Side-chain replacements in a minibinder against a nuclear transport factor 2 family protein

The surface covered by the binder combined strands rich in hydrophobic and aromatic residues with parts of helices and several loops, one of them carrying neighbouring acidic side chains. It belonged to a nuclear transport factor 2 family protein from Bacteroidota. All structures and binding outcomes described here were computed, not measured.

Target sequence: MIVKNKEVVRRINEGFGANDVDKILSCLADDIKWTIAGYSTAVGKEEFRKEIHNEDFEGIPVITIKNEIAEGDHVAVEGFVQSTIKGGEIFEAFFHNTYRLEDGKIKEMTSYVVPKK

Starting binder, 92 residues: SYANASIARYPKALFYQLLHRFREAREGPLGLSKEEAKEKLYREMSRELTKAELILLLRFVKRKIGEFPPEDQEVAQIQIEIAEELLEEMAQ

The binder met this surface mainly through its N-terminal loop and its first and third helices. Each mutant was made from, and compared with, the parent sequence, meaning the best design up to that point.

L56V/R63V reduced predicted binding. In helix 3, L56 had rested against target F57, I85 and F91, whereas the shorter valine reached only I85. R63 had formed salt bridges with target E55 and D56, which valine could not replace. Either loss could have mattered, and the parent sequence was kept.

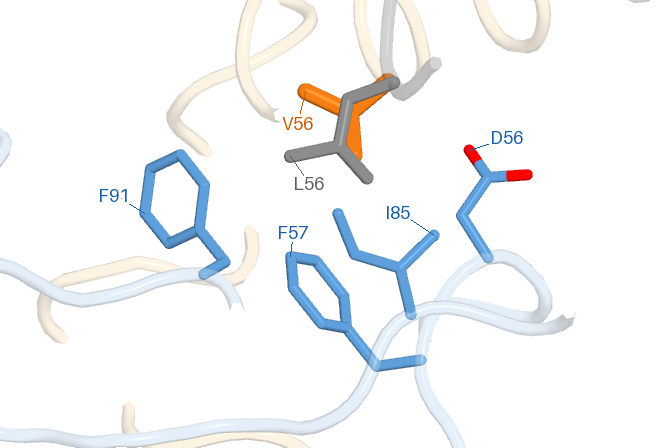
L56V near target D56, F57, I85 and F91, with the old side chain gray, the new one orange and target residues blue. Only one of the repeated predictions is pictured each time, with dashes for its possible hydrogen bonds; the discussion ignores those that don't recur across predictions.

Y2V/A8S improved predicted binding and became the parent sequence. In the N-terminal loop, V2 kept the contact with target N19 and exchanged target V21 for F16 and I52. In helix 1, S8 retained a backbone hydrogen bond to target N54, added a hydrogen bond to the E51 backbone and touched I52. Binder K12 also met target Y39. The gain could not be assigned to either replacement alone.

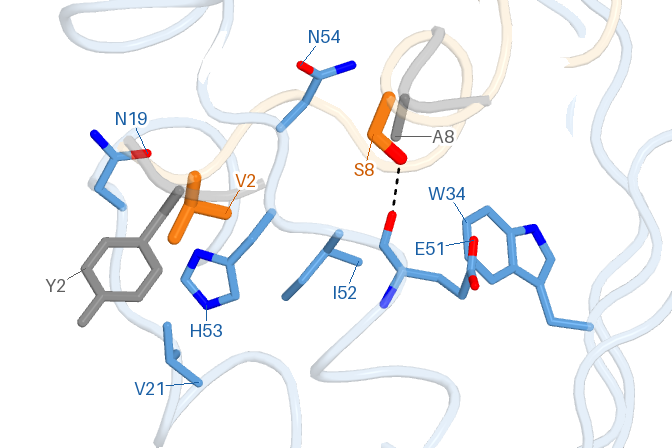
Y2V and A8S among target N19, V21, E51, I52 and N54.

With A3V/A13W, the modelled interaction got weaker. Binder A3 had touched target F57 and shared a backbone hydrogen bond with I52; valine lay against target V81 and F95 instead, and the binder shifted. In helix 1, tryptophan found only target Y39, as alanine had. The added bulk may have displaced a better loop arrangement.

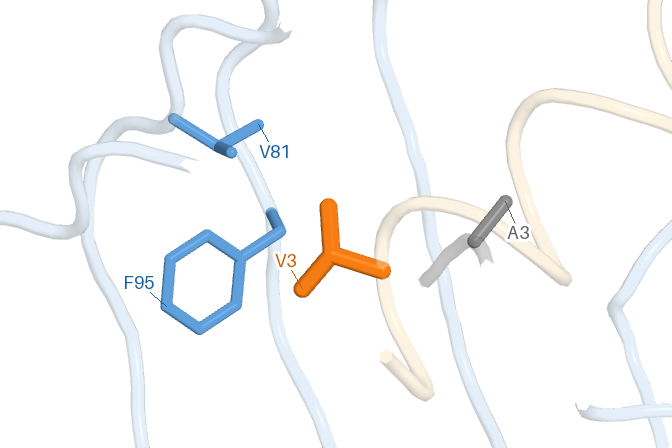
A3V beside target V81 and F95, with the old binder laid onto the new pose.

A5T/K12H also reduced predicted binding. Binder A5 had nestled against target F16 and W34, but threonine only grazed F16, while histidine lost the lysine's contact with target Y39. The backbone bond from binder A3 to target I52 disappeared too, suggesting that a branched residue at position 5 disturbed the loop.

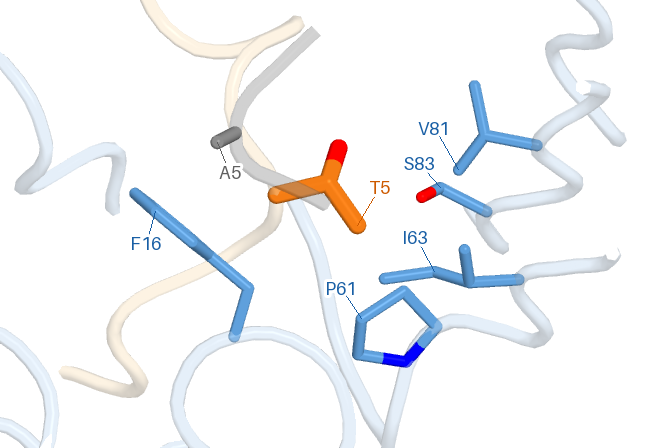
A5T with target F16, P61, I63, V81 and S83, the old binder superimposed on the new pose.

Predicted binding was reduced for S8M/R63K. Methionine reached target F57 but lacked the hydroxyl that had bonded to the target E51 backbone, and binder A3 lost its hold on target I52 and F57. K63 preserved the salt bridges to target E55 and D56, though not arginine's packing against E55. Either replacement could have been responsible.

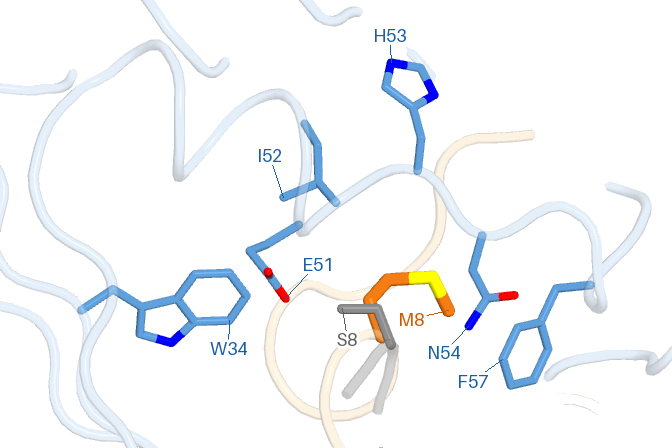
S8M near target E51, I52, N54 and F57.

Y10N/A52V made the modelled interaction much weaker. Y10 in helix 1 and A52 in helix 3 had both contacted target F91, with the tyrosine also covering target P115. The mutant could not be placed reliably, so its contacts were unknown. Removing an aromatic ring from this hydrophobic patch was one plausible cause.

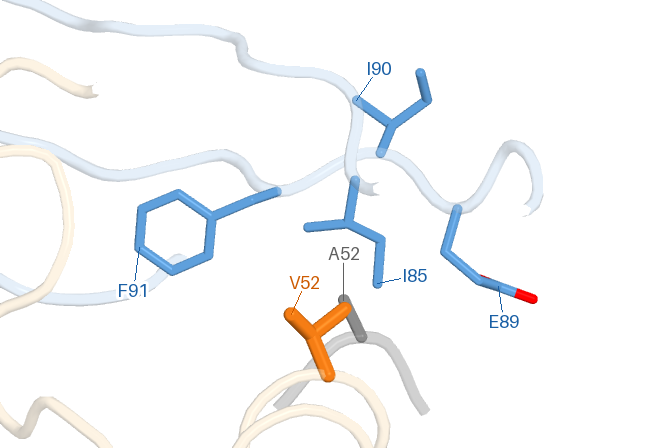
A52V beside target I85, E89, I90 and F91.

V2Y/S6F left predicted binding about the same, and the parent sequence stayed. At the start of helix 1, phenylalanine gave up serine's hydrogen bond to target N97 but spread over V81, F95, N97 and M109. Binder Y2 traded target F16 and I52 for H53. Contacts lost by binder A3 and N4 may have offset the extra packing.

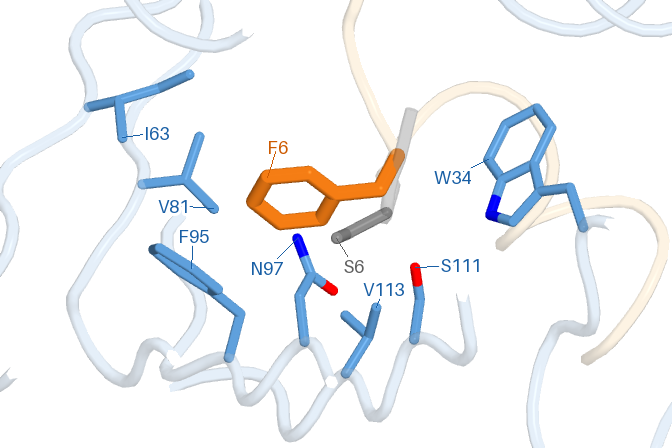
S6F among target W34, V81, F95 and N97.

The modelled interaction got stronger with R23Q/F60M, and both replacements were carried forward. Binder position 23, in helix 1, had no lasting contact with the target before or after, and position 60, in helix 3, only brushed target D56 in either form. The contacts did not explain this gain.

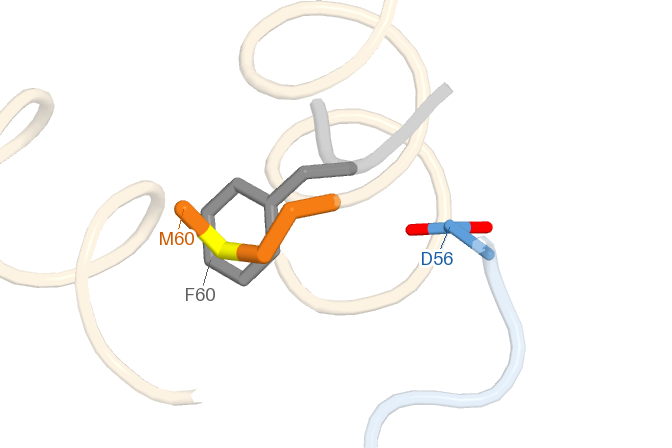
F60M next to target D56.

A5L/A52V reduced predicted binding. Leucine touched target F16, as alanine had, while V52 extended beyond target F91 to I85, E89 and I90. However, neighbouring binder residues K51 and I55 lost contact with target E89. The larger side chains may have altered an already close fit.

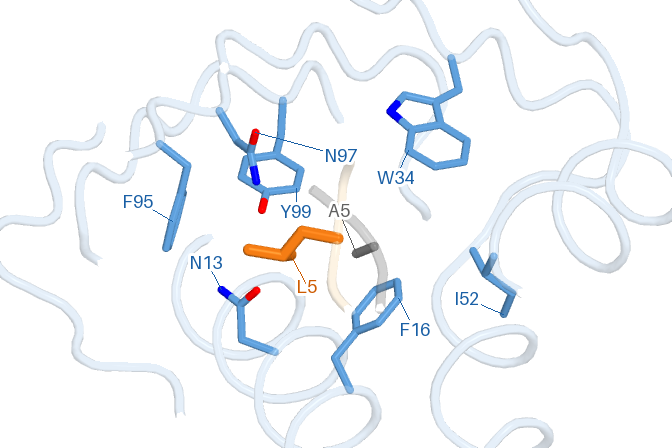
A5L among target F16, W34, I52 and F95.

A5G improved predicted binding and joined the parent sequence. Where alanine had pressed against target F16, glycine only skimmed F16, W34, E51 and I52. Meanwhile, binder S1 gained a hydrogen bond to target H53, and binder S8 gained contact with the same histidine. Glycine's small size and backbone freedom probably let the surrounding residues settle better.

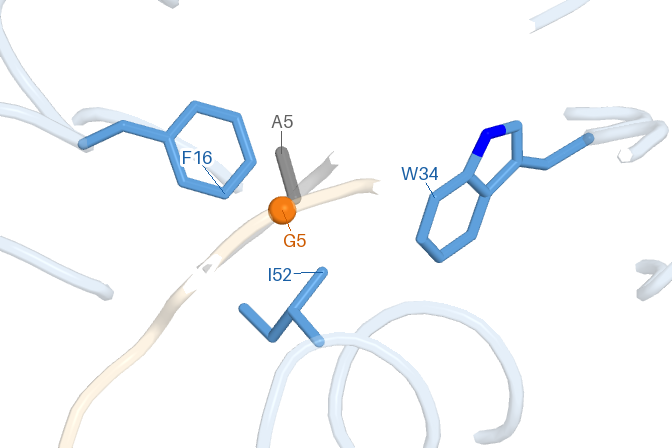
A5G near target F16, W34 and I52.

With K51E, the modelled interaction got weaker. This helix 3 lysine had lain against target E89, and glutamate put a negative charge beside that acidic side chain. Because the replacement was made alone, charge repulsion was a straightforward inference.

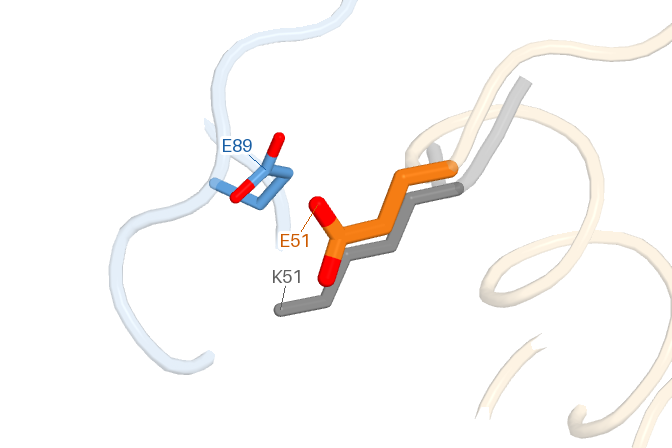
K51E beside target E89.

Predicted binding was essentially unchanged by V2Y, which was not kept. In this parent sequence valine touched only target G59. Tyrosine added target N19, E58 and I60, plus a backbone hydrogen bond to H53, without evident benefit. This hinted that A8S had driven the earlier Y2V/A8S gain, although the loop had since changed.

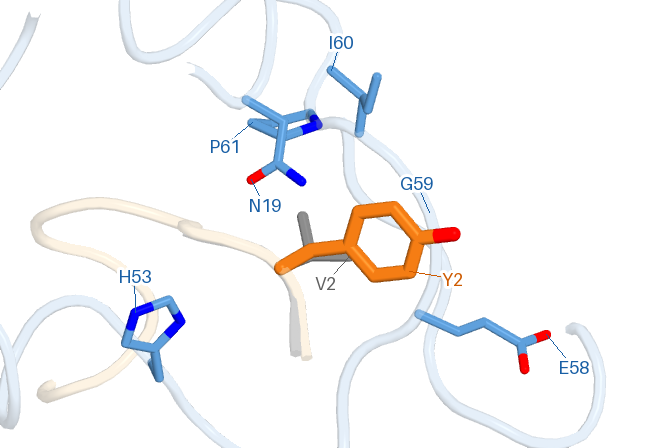
V2Y among target N19, H53, E58, G59 and I60.

E48Q likewise made little difference to predicted binding and was set aside. This helix 2 position hydrogen-bonded to target K117 through its backbone in both forms, which probably explained why the side-chain charge was dispensable.

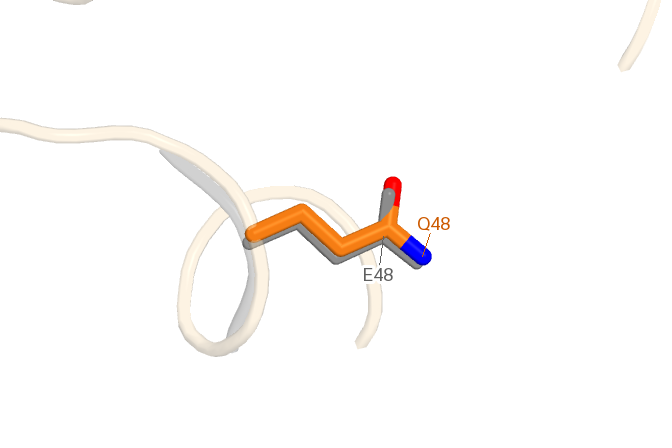
E48Q, with no target residue close enough to be drawn.

The K12R/R59D mutant had reduced predicted binding. R12 stayed on target Y39 and added a salt bridge to E51. In helix 3, R59 had leaned on target D56 and hydrogen-bonded to the K86 backbone; aspartate lost those interactions and brought a like charge close to D56. That cost probably outweighed the new salt bridge.

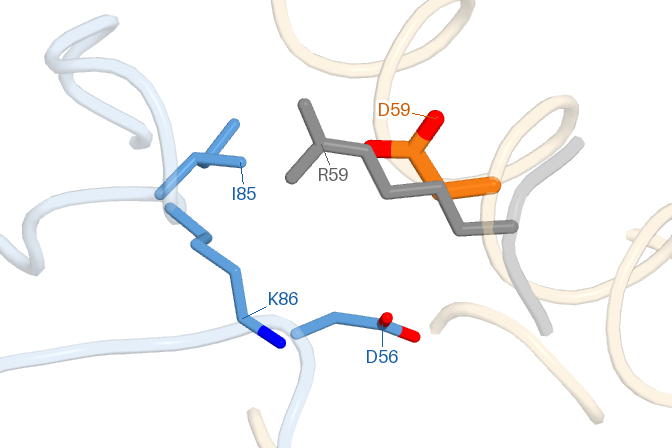
R59D near target D56, I85 and K86.

R9V/A52N greatly reduced predicted binding. In helix 1, R9 had hydrogen-bonded to target W34 and S40, formed a salt bridge with E51 and lain along I36. Valine retained only packing with target I36 and E51. N52 left target F91 for I85 and a hydrogen bond to the I90 backbone. Losing the arginine's polar network seemed a likely cause, though asparagine may have contributed.

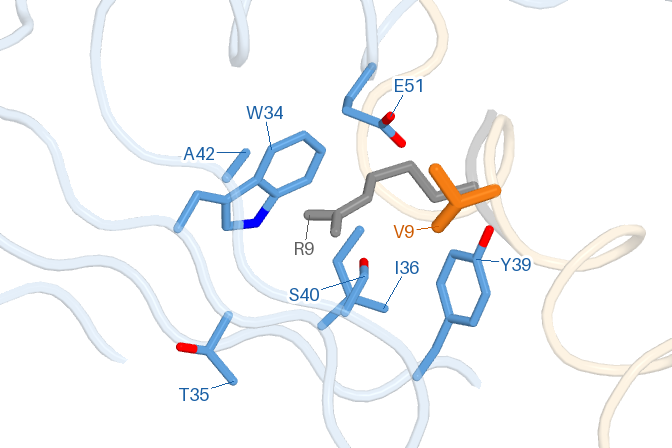
R9V among target W34, I36, S40 and E51.

S6L weakened the modelled interaction. Serine had sat loosely near target W34, I36, N97, S111 and V113, while leucine engaged target I63 and F95. Binder A3, I7 and S8 lost contact with target F16, V81 and H53, respectively. Since phenylalanine had been tolerated in an earlier paired mutant, leucine's shape or the changed loop seemed a better explanation than size alone.

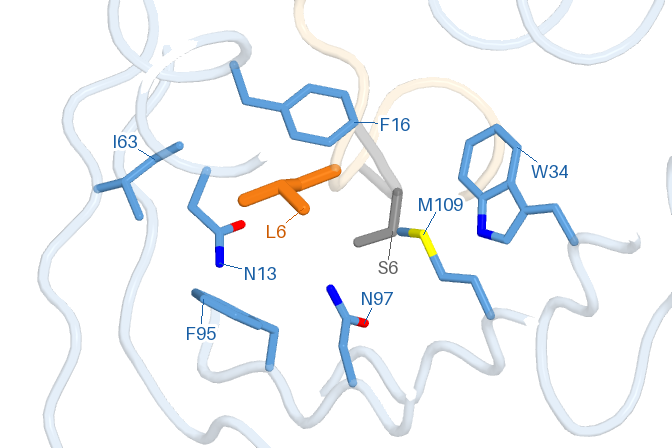
S6L near target F16, W34, I63, F95 and N97.

With V2T, predicted binding was about the same, and valine was retained. Threonine kept the contact with target G59, hydrogen-bonded to its backbone and used its own backbone to bond to target H53. Such bonds may have done little more than replace bonds to water.

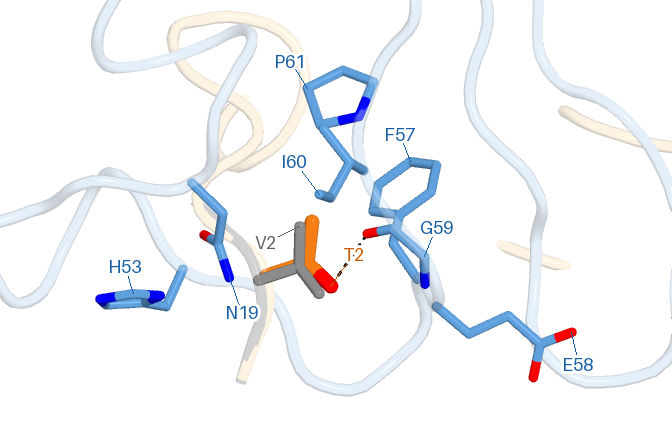
V2T beside target H53, E58, G59 and I60.

The modelled interaction got far weaker with Y10L/R63I. Leucine still met target F91 and P115 but exchanged V113 for Y39. Isoleucine abandoned the salt bridges to target E55 and D56, and the binder's N-terminal loop lost contacts as well. A new salt bridge from binder R59 to target D56 apparently could not compensate. Neither replacement was tested alone.

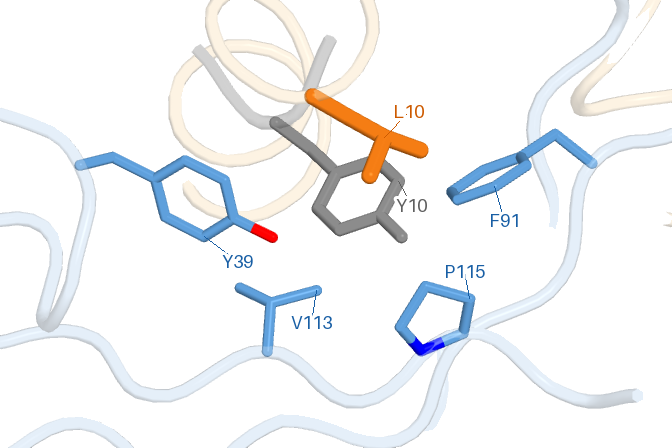
Y10L among target Y39, F91, V113 and P115.

R9A reduced predicted binding. Alanine touched only target Y39, giving up the hydrogen bonds to W34 and S40, the packing on I36 and the salt bridge to E51. Binder A3, Y10 and Y16 also lost contacts. This mutant isolated the value of the arginine, whose long, charged side chain probably anchored helix 1.

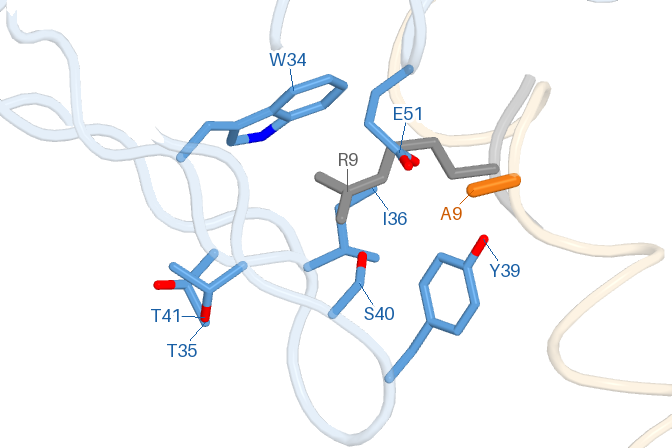
R9A near target W34, I36, Y39, S40 and E51.

The best design overall carried Y2V/A5G/A8S/R23Q/F60M. Its predicted binding was greatly improved over the start, and its interface was modelled with confidence.

Final sequence: SVANGSISRYPKALFYQLLHRFQEAREGPLGLSKEEAKEKLYREMSRELTKAELILLLRMVKRKIGEFPPEDQEVAQIQIEIAEELLEEMAQ

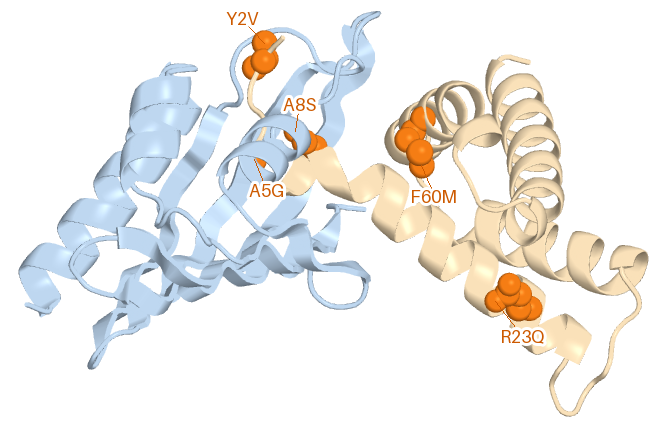
The whole final complex, with the target pale blue, the binder pale orange and side chains that differ from the start as orange spheres.

Against this target, the predictions favored arginine at binder position 9, linking target W34, S40 and E51. They also favored tyrosine at position 10, alanine at 52 and leucine at 56 around target F91, although that evidence came only from paired replacements. Helix 3 did best with positive side chains facing the target's acidic loops: K51 by target E89, and R59 and R63 by the target's E55 and D56 pair. Mutants with an acid at 51 or 59 fared worse, as did every paired mutant that replaced R63, even with lysine.

Near the binder's N-terminus, the predictions favored small residues: glycine at 5 most clearly, serine over leucine at 6, and, less certainly, alanine at 3 and serine at 8. Position 2 accepted valine, tyrosine or threonine, and position 48 did not need its charge, while Q23 and M60 helped as a pair for no visible reason. The replacements to avoid were those that stripped away the arginine network, set like charges together, or added bulk at the expense of neighbouring contacts.